# Mutating a helical minibinder against tRNA pseudouridine synthase A

The target is tRNA pseudouridine synthase A from Cytophagales, an enzyme that converts particular uridines in tRNA to pseudouridine. The sequence used may be a single domain of it.

Target sequence: MRYFLDIAYNGARYHGWQLQNNAHTLQAEVEDGLSKLFRQPMRITGSGRTDTGVHARQQLVHFDVDLELEQELEAWLYKINAVLPPDIWAKSLRPVKPEVHARYSALSRRYEYYICRHKDPFRQKQVYYFHRPLDVGKMNEAAALMLQWEDFECFSKIHTNVKHFRCQVWEARWVDTGDDLVFYVAANRFLRNMVRAIVGTLLQVGQGRMTVQEFQEVLESRDRSKAGRSAPADGLFLVEVKYPDDIYL

The site is built mostly from loops. It is rich in positive charge, with Arg49, Arg103, Lys163, Arg189 and Arg192, and Arg2 lies on a neighboring strand. Tyr104, Pro98 and Leu107 offer less polar surface, while Glu99 and Asp246 add negative charge.

The binder is a 65-residue helical minibinder.

Starting binder sequence: MMTKEDRKEVIKEAKKEPNITLTGLFKIMRAFAKAVGKKYDDFFEGDDDEDDAFMDELKEIVKKQ

Predicted starting complex, target first:
């Protein structure tokens, strides 16, 4: 039977989500915990690949096990949490239809990027400390251009084999809360490193190093070298992954 | 493993269905895998970029509904 596991994690001590040779990844840690619990090799598939040091409030994982967990879901969820380290929290366990895929059944993702305008010793690796002045109005003018754009090659990793760069972005905005400046972005999909490249480029706009017109030219260029340096992983959270209502058993 | 020809045939079958949903799309993929003697998960064991492109093309059929 196929199950969805909804997890949250602090990514700070991991080399991203995706399995890698000789690297401690989120996927490896969860697979190892599940393999111990179920006493067999367990493979998982996540809803998305988060970069090294990126966090998630919600990452959906599917796995298959020849056990009927659904009668004791809360007991199994407790056991799953017992085999996971403190920086990974399994929030829910639900049976799904056998054709459901954590990555490809997903309709959309939402990210938040947290900039802290002062040092915060209690949120190290969970915010990007950036105290230099920022023109948030200009950053929002530039961000709004992405809502009318579709081809995001300018924010794609260089030397990729991606067949196309089309993304539908319907939320892209900065909110200044006083202590934090937060970027909200939602799309049907994101390219690898895309959100960090967006934030890094919008920081150039906020600093006055790039105009809103020049940001539009970056989008039109379809050239990653015209965009800004990627922002640190510290402030980036995957916060929501949406699925069709009819995936659950 | 699903071939490029297998993927093209799945796309063709999906286009025949009026008002196909995302769930319906994945059901077509499962039925196709069975018909050609392969596993459903064979659609997802290829190169990530190629798998993403294939799935994006299929999802465009659903969006046109």
């Amino acid at each position: 039977m196929r199950y969805f596991l909804d997890i949250a994690y602090n990514g700070a001590r991991y080399h991203g989500w995706q399995l890698q040779n000789n690297a401690h990844t989120l996927q490896a840690e969860v697979e190892d915990g599940l393999s111990k619990l179920f006493r067999q090799p367990m493979r998982i598939t996540g809803s998305g690949r988060t970069d090294t040091g990126v966090h998630a409030r919600q990452q959906l994982v599917h796995f298959d096990v020849d056990l009927e967990l659904e009668q004791e879901l809360e007991a199994w969820l407790y056991k799953i949490n017992a085999v996971l380290p403190p920086d990974i929290w399994a929030k829910s366990l639900r049976p799904v239809k056998p054709e459901v895929h954590a990555r490809y059944s997903a309709l959309s993702r939402r990210y938040e990027y947290y900039i802290c305008r002062h040092k915060d010793p209690f949120r190290q690796k969970q915010v990007y400390y950036f105290h230099r002045p920022l023109d948030v109005g200009k950053m929002n003018e530039a961000a709004a251009l992405m809502l009318q754009w579709e081809d995001f090659e300018c924010f794609s990793k260089i030397h990729t084999n991606v067949k196309h760069f089309r993304c539908q972005v319907w939320e892209a905005r900065w909110v200044d809360t006083g202590d934090d400046l937060v970027f909200y972005v939602a799309a049907n999909r994101f390219l690898r490193n895309m959100v960090r490249a967006i934030v890094g480029t919008l920081l150039q706009v906020g600093q006055g190093r790039m105009t809103v017109q020049e940001f539009q030219e970056v989008l039109e260029s379809r050239d990653r070298s015209k965009a800004g340096r990627s922002a640190p992983a510290d402030g980036l959270f995957l916060v929501e992954v949406k699925y069709p209502d009819d995936i659950y058993l | 493993m699903m071939t490029k020809e297998d993927r093209k045939e799945v796309i063709k079958e999906a286009k025949k269905e009026p008002n196909i949903t995302l769930t319906g799309l994945f059901k077509i993929m499962r039925a196709f895998a069975k018909a050609v003697g392969k596993k459903y998960d064979d659609f997802f064991e290829g190169d990530d970029d190629e798998d993403d492109a294939f799935m994006d093309e299929l999802k465009e059929i659903v969006k046109k509904q």

In the starting model, helix 2 of the binder lay near target Glu99 and Ser105, with Phe26 also reaching Tyr104. Helix 3 placed Tyr40 against Glu99, Asp41 beside Arg2 and Phe44 against His101 and Tyr104. Helix 4 carried a row of acidic residues facing the target's arginines.

Structures and outcomes alike are computed: each result is a predicted shift in binding, not one observed in the laboratory. Whether any of these designs really binds is unknown. Every mutation below is in the binder, and each variant is compared with the best design so far.

## 1. D48E

This variant changed Asp48, on helix 4, to Glu, and it came out ahead in the prediction. Asp48 had formed a salt bridge with target Arg49. Glu48 kept that bridge and added one with Arg103. The likely reason is length: Glu carries the same charge on a longer side chain. The gain came despite the loss of a salt bridge between binder Asp49 and target Arg192. D48E was carried forward.

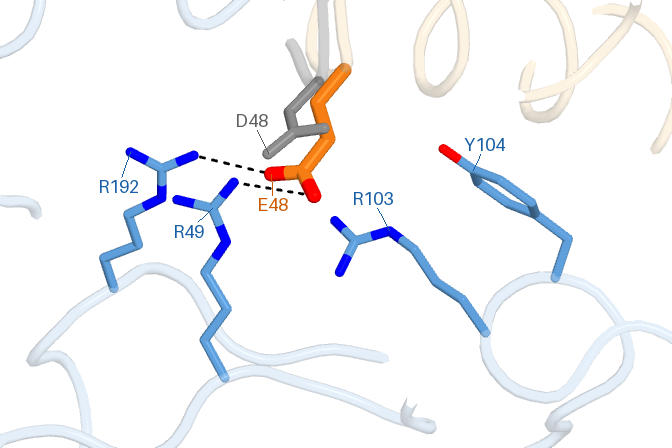
D48E, with the old side chain in gray, the new one in orange and target residues, including Arg49 and Arg103, in blue. In every panel, a dashed line is a polar contact in that particular model; only those that persist from model to model count as bonds in the text.

## 2. Y40F/D49N

Here Tyr40 on helix 3 became Phe and Asp49 on helix 4 became Asn. Predicted binding was improved. Tyr40 had made a side-chain hydrogen bond to the backbone of target Glu99; Phe40 gave that up but stayed in contact with Glu99. Asn49 remained against target Asn161 and gained a hydrogen bond to its backbone. That new bond may have outweighed the lost one, but the two mutations were not separated. Both were carried forward.

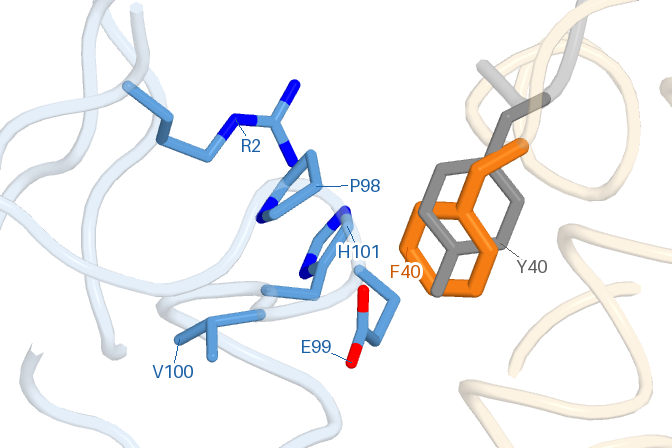
Y40F beside target Pro98, Glu99 and His101.

## 3. L22F/D56W

Leu22 on helix 2 became Phe, and Asp56 on helix 4 became Trp. The variant came out behind in the prediction. Phe22 moved from target Ser105 to Leu107 and Pro244. Trp56 touched more of the target than Asp56 had, including Arg166, Gln168 and Arg189, but lost a hydrogen bond to His164. One plausible reason is that Trp brought size but no negative charge to a basic area. Either mutation could be responsible, and the best design so far was kept.

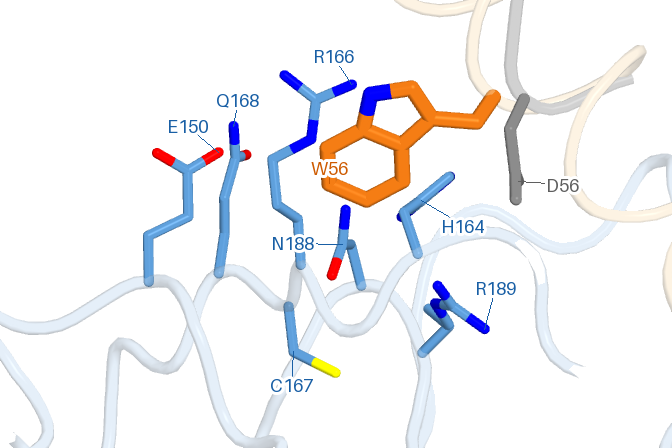
D56W among target His164, Arg166, Gln168 and Arg189.

## 4. D41Q/E60D

With Asp41 on helix 3 changed to Gln, and Glu60 on helix 4 to Asp, predicted binding was greatly reduced. Asp41 had formed a salt bridge with target Arg2, although it also sat near the like-charged Asp64. Glu60 had no steady contact with the target. Neutral Gln cannot form that salt bridge, which may explain much of the loss. The variant's placement on the target was too uncertain to read new contacts, and neither mutation was kept.

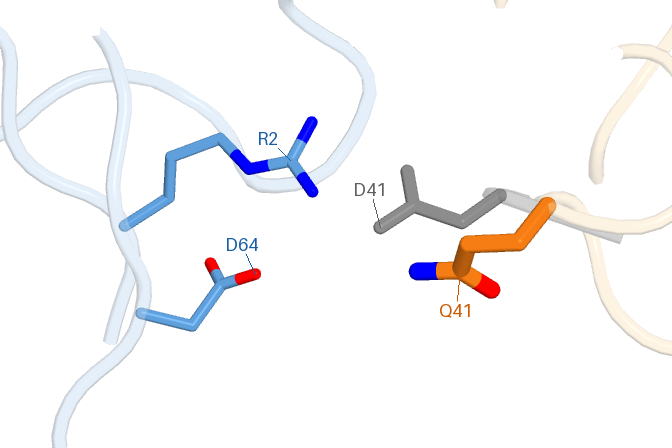
D41Q near target Arg2 and Asp64.

## 5. T23V/K27A

Two helix 2 residues changed: Thr23 to Val and Lys27 to Ala. Predicted binding was essentially unchanged. Thr23 had made a hydrogen bond to target Asp246; Val23 lost it but kept contact with Asp246 and also met Pro244. Ala27 still touched Glu99, as Lys27 had. The retained contact may have offset the missing hydrogen bond. The best design so far stayed as it was.

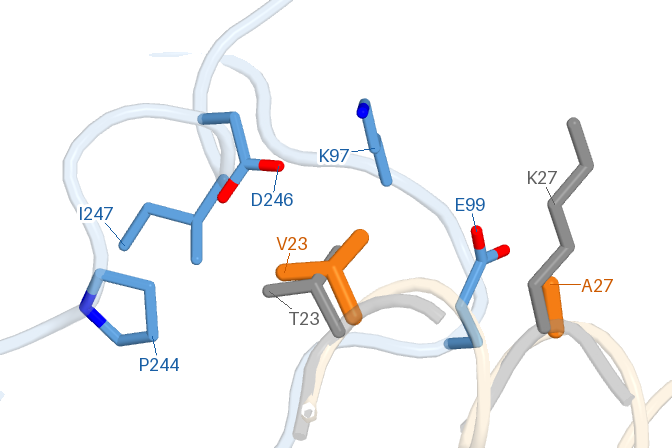
T23V and K27A near target Glu99, Pro244 and Asp246.

## 6. F26Y/D51L

This variant turned Phe26 on helix 2 into Tyr and Asp51 on helix 4 into Leu, a pair predicted to be strongly harmful. Phe26 had rested against target Glu99, Tyr104 and Ser105, and Asp51 against Tyr104. The model gave no dependable placement for the variant, so the contacts cannot show which mutation did the damage, or how. Neither was kept.

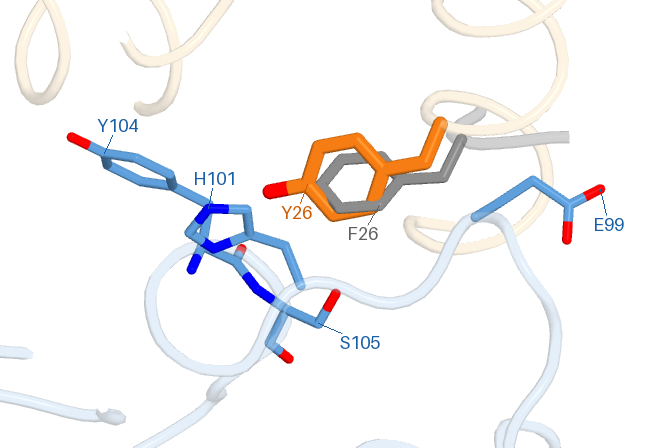
F26Y near target Glu99, Tyr104 and Ser105.

## 7. R30K/E50K

Arg30 on helix 2 and Glu50 on helix 4 both became Lys. The pair was predicted to diminish binding. Lys30 still touched target Pro98 and Glu99, as Arg30 had. Glu50, however, had formed a salt bridge with target Lys163, and Lys50 made no steady contact. Placing a positive charge near another one probably contributed, though R30K may have too. The best design so far was retained.

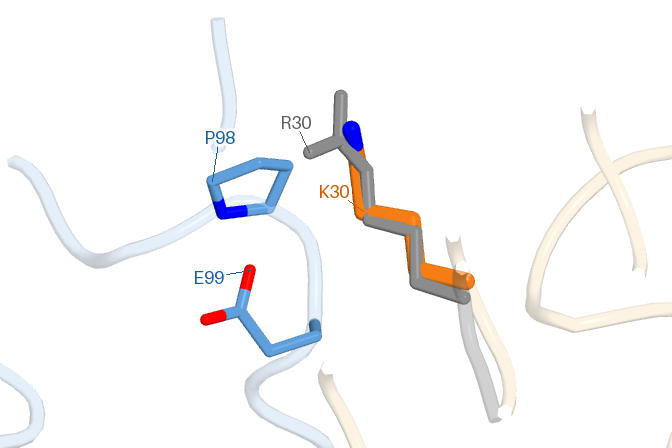
R30K beside target Pro98 and Glu99.

## 8. L22F/R30K

L22F and R30K were combined, both on helix 2, and the variant fell behind in the prediction. Phe22 exchanged target Ser105 for Leu107. Lys30 gained a salt bridge with Glu99 but lost its contact with Pro98. Lys lacks the broad, flat end of Arg, which may matter beside that proline. The shared blame cannot be divided, and neither mutation was carried forward.

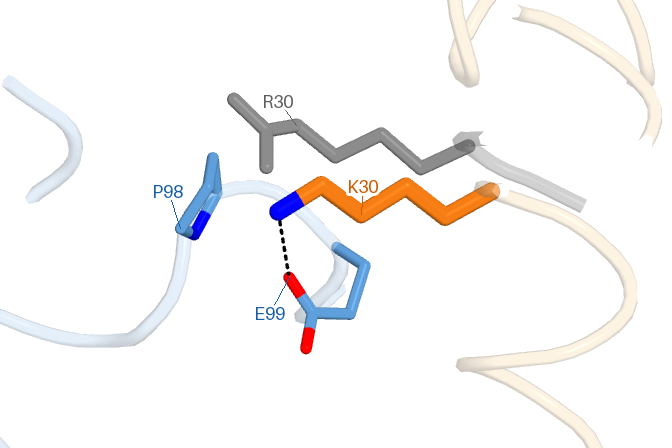
R30K, in the variant that also carries L22F, beside target Pro98 and Glu99.

## 9. T23S

Thr23 was changed to Ser on its own, and predicted binding was about the same. Ser23 lost the hydrogen bond and the contact with target Asp246, leaving only a marginal touch on Glu99. Elsewhere, binder Asp41 gained a hydrogen bond to target His62, while Leu22 and Phe26 lost contact with Ser105. These gains and losses may roughly cancel. The best design so far did not change.

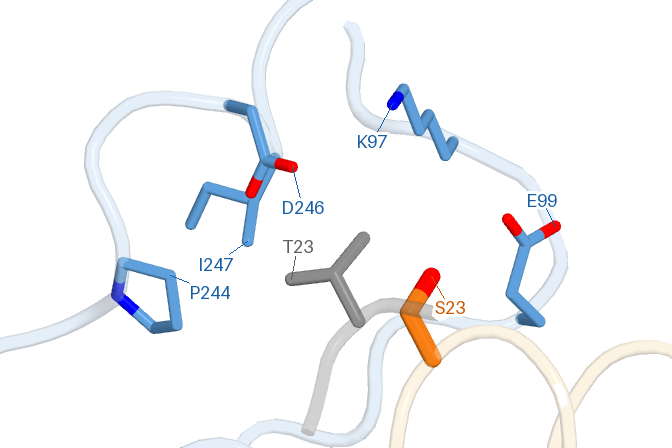
T23S near target Glu99 and Asp246.

## 10. F26M/R30Y

Phe26 became Met and Arg30 became Tyr, both on helix 2, and the prediction barely moved. Met26 kept contact with target Glu99 but not with Tyr104 or Ser105. Tyr30 touched Pro98 and Glu99, just as Arg30 had. Tyr's flat ring may replace the flat end of Arg here. The pair was not carried forward.

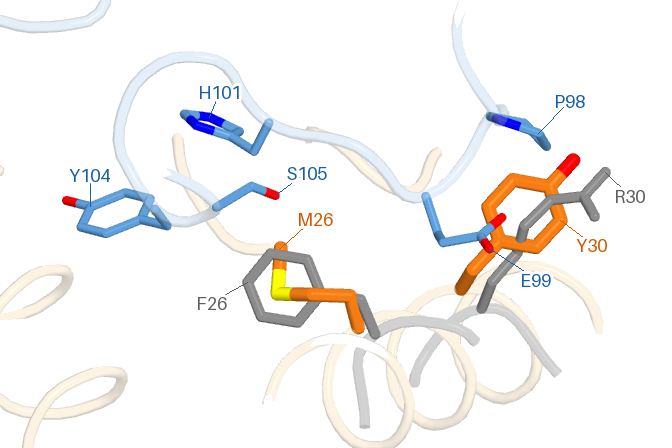
F26M and R30Y near target Pro98, Glu99 and Tyr104.

## 11. F26M/D51V

F26M returned, this time with Asp51 on helix 4 changed to Val, and the variant came out far ahead in the prediction. Met26 again touched only target Glu99. Val51 stayed against Tyr104, where Asp51 had been. A nonpolar side chain may suit that aromatic neighbor better than a charged one, yet Leu51 had appeared in a strongly harmful pair, so polarity alone is not the whole story. F26M had made little difference beside R30Y, which hints at D51V without proving it. Both mutations were carried forward.

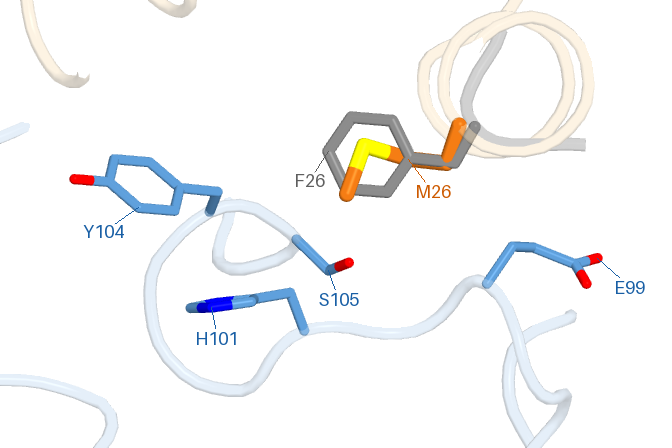
F26M near target Glu99, Tyr104 and Ser105.

## 12. D41R/E50M

Asp41 on helix 3 became Arg, and Glu50 on helix 4 became Met. Predicted binding dropped sharply. Asp41 had held its salt bridge with target Arg2, while Glu50 had only a slight contact with Lys163. Arg41 would set positive charge against positive charge, a likely problem. The variant's placement was again unreliable, and E50M may have contributed. The best design so far was kept.

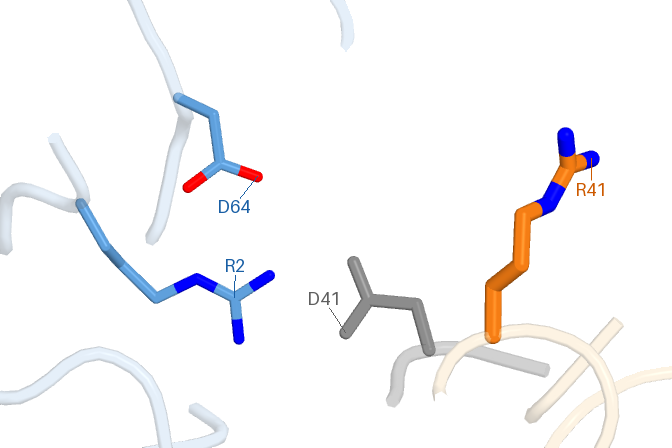
D41R laid onto the earlier design's pose, near target Arg2 and Asp64.

## 13. R7K/E17T

Arg7 on helix 1 became Lys, and Glu17, in a loop, became Thr. The variant was predicted to boost binding. Neither position touched the target before or after. Elsewhere, binder Asp41 gained a hydrogen bond to target His62 and Asp56 a salt bridge with Arg189. The first of those had also appeared in variants with no predicted gain, so the contacts do not really explain the result. Both mutations were carried forward.

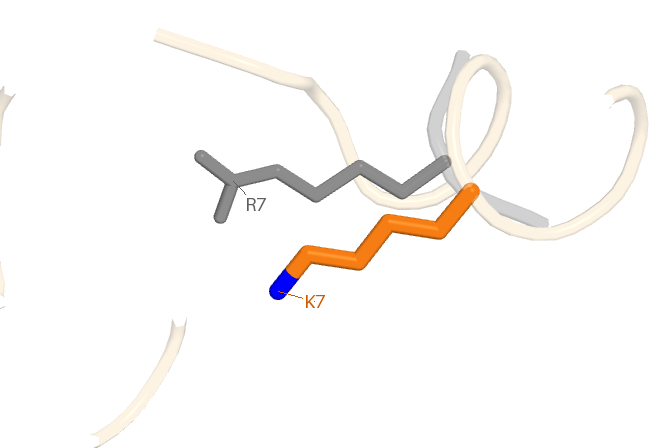
R7K, with no target residue close enough to be drawn.

## 14. T23S/R30Y

T23S and R30Y, two helix 2 mutations, were tried together and were predicted to be harmless, with no real gain. Ser23 kept the hydrogen bond to target Asp246, and Tyr30 kept the contacts with Pro98 and Glu99. Conserving those contacts may be why little changed. The best design so far stood.

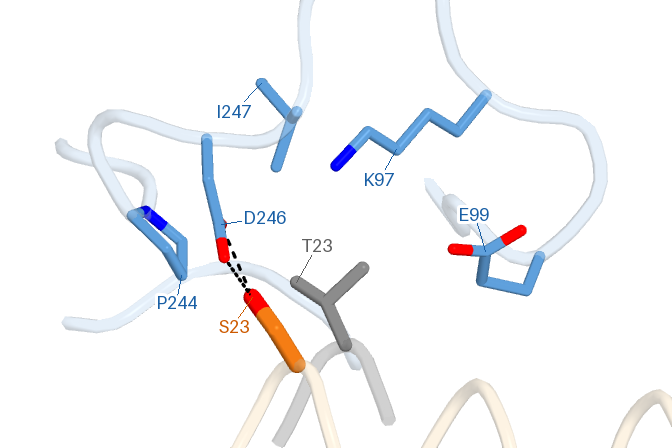
T23S near target Glu99 and Asp246.

## 15. D6Q/R30Y

Asp6 on helix 1 became Gln, alongside R30Y on helix 2, and predicted binding held steady. Position 6 made no steady contact with the target in either form. Tyr30 once more touched Pro98 and Glu99, consistent with its flat ring serving in place of Arg. Neither mutation was adopted.

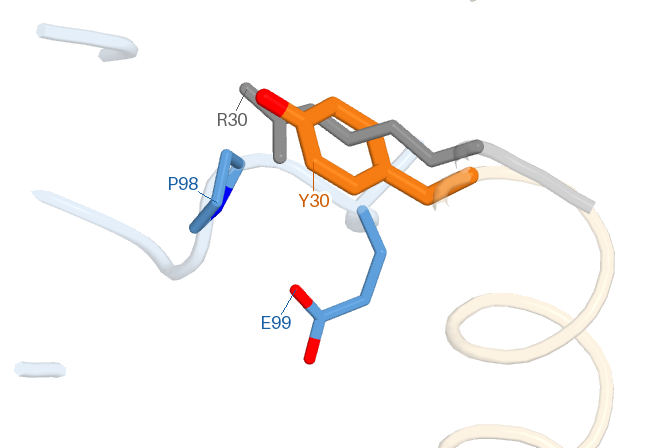
R30Y beside target Pro98 and Glu99.

## The overall best design

The overall best was the variant from trial 13. It carries R7K, E17T, F26M, Y40F, D48E, D49N and D51V, and its predicted binding is far better than that of the starting design.

Final binder sequence: MMTKEDKKEVIKEAKKTPNITLTGLMKIMRAFAKAVGKKFDDFFEGDENEVDAFMDELKEIVKKQ

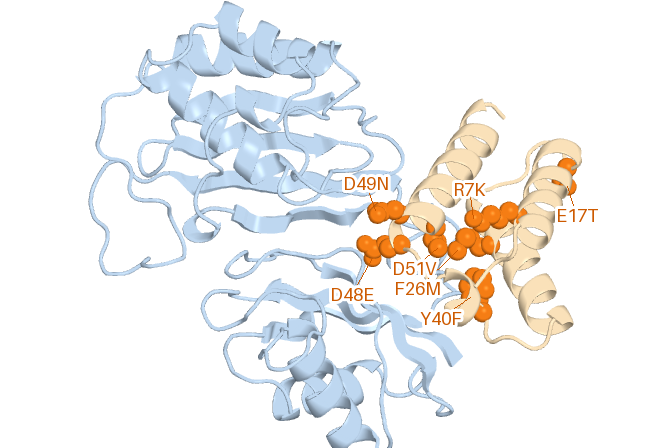
The whole final complex, with the target in pale blue, the binder in pale orange and the side chains that differ from the start as orange spheres.

## What this target wants from a binder

The predictions favor acidic side chains facing the target's basic patches. At position 48, Glu is preferred to Asp, the clearest lesson because that mutation was tested alone. Asp41, beside target Arg2, looks important: Gln and Arg both accompanied large losses, though each came with a second mutation. Glu50 near Lys163 and Asp56 near His164 and Arg189 also seem worth keeping, with the same caution.

Near target Tyr104, Val51 with Met26 is favored, while Leu51 with Tyr26 is not; the individual effects remain unresolved. Phe40 and Asn49 likewise earned their place only as a pair.

On helix 2, Leu22 is the safer choice, since Phe appeared only in weaker variants. Position 30 accepts Arg or Tyr beside Pro98 and Glu99, whereas Lys accompanied losses both times. Position 23 tolerates Thr, Ser or Val, so its hydrogen bond to Asp246 seems dispensable in the prediction.

Avoid, then, removing or reversing the negative charges that face the basic patches, and do not assume that more contact means better binding: Trp56 gained contacts in a variant that fell behind. Finally, R7K/E17T helped in the prediction without touching the target, a reminder that contacts do not explain everything.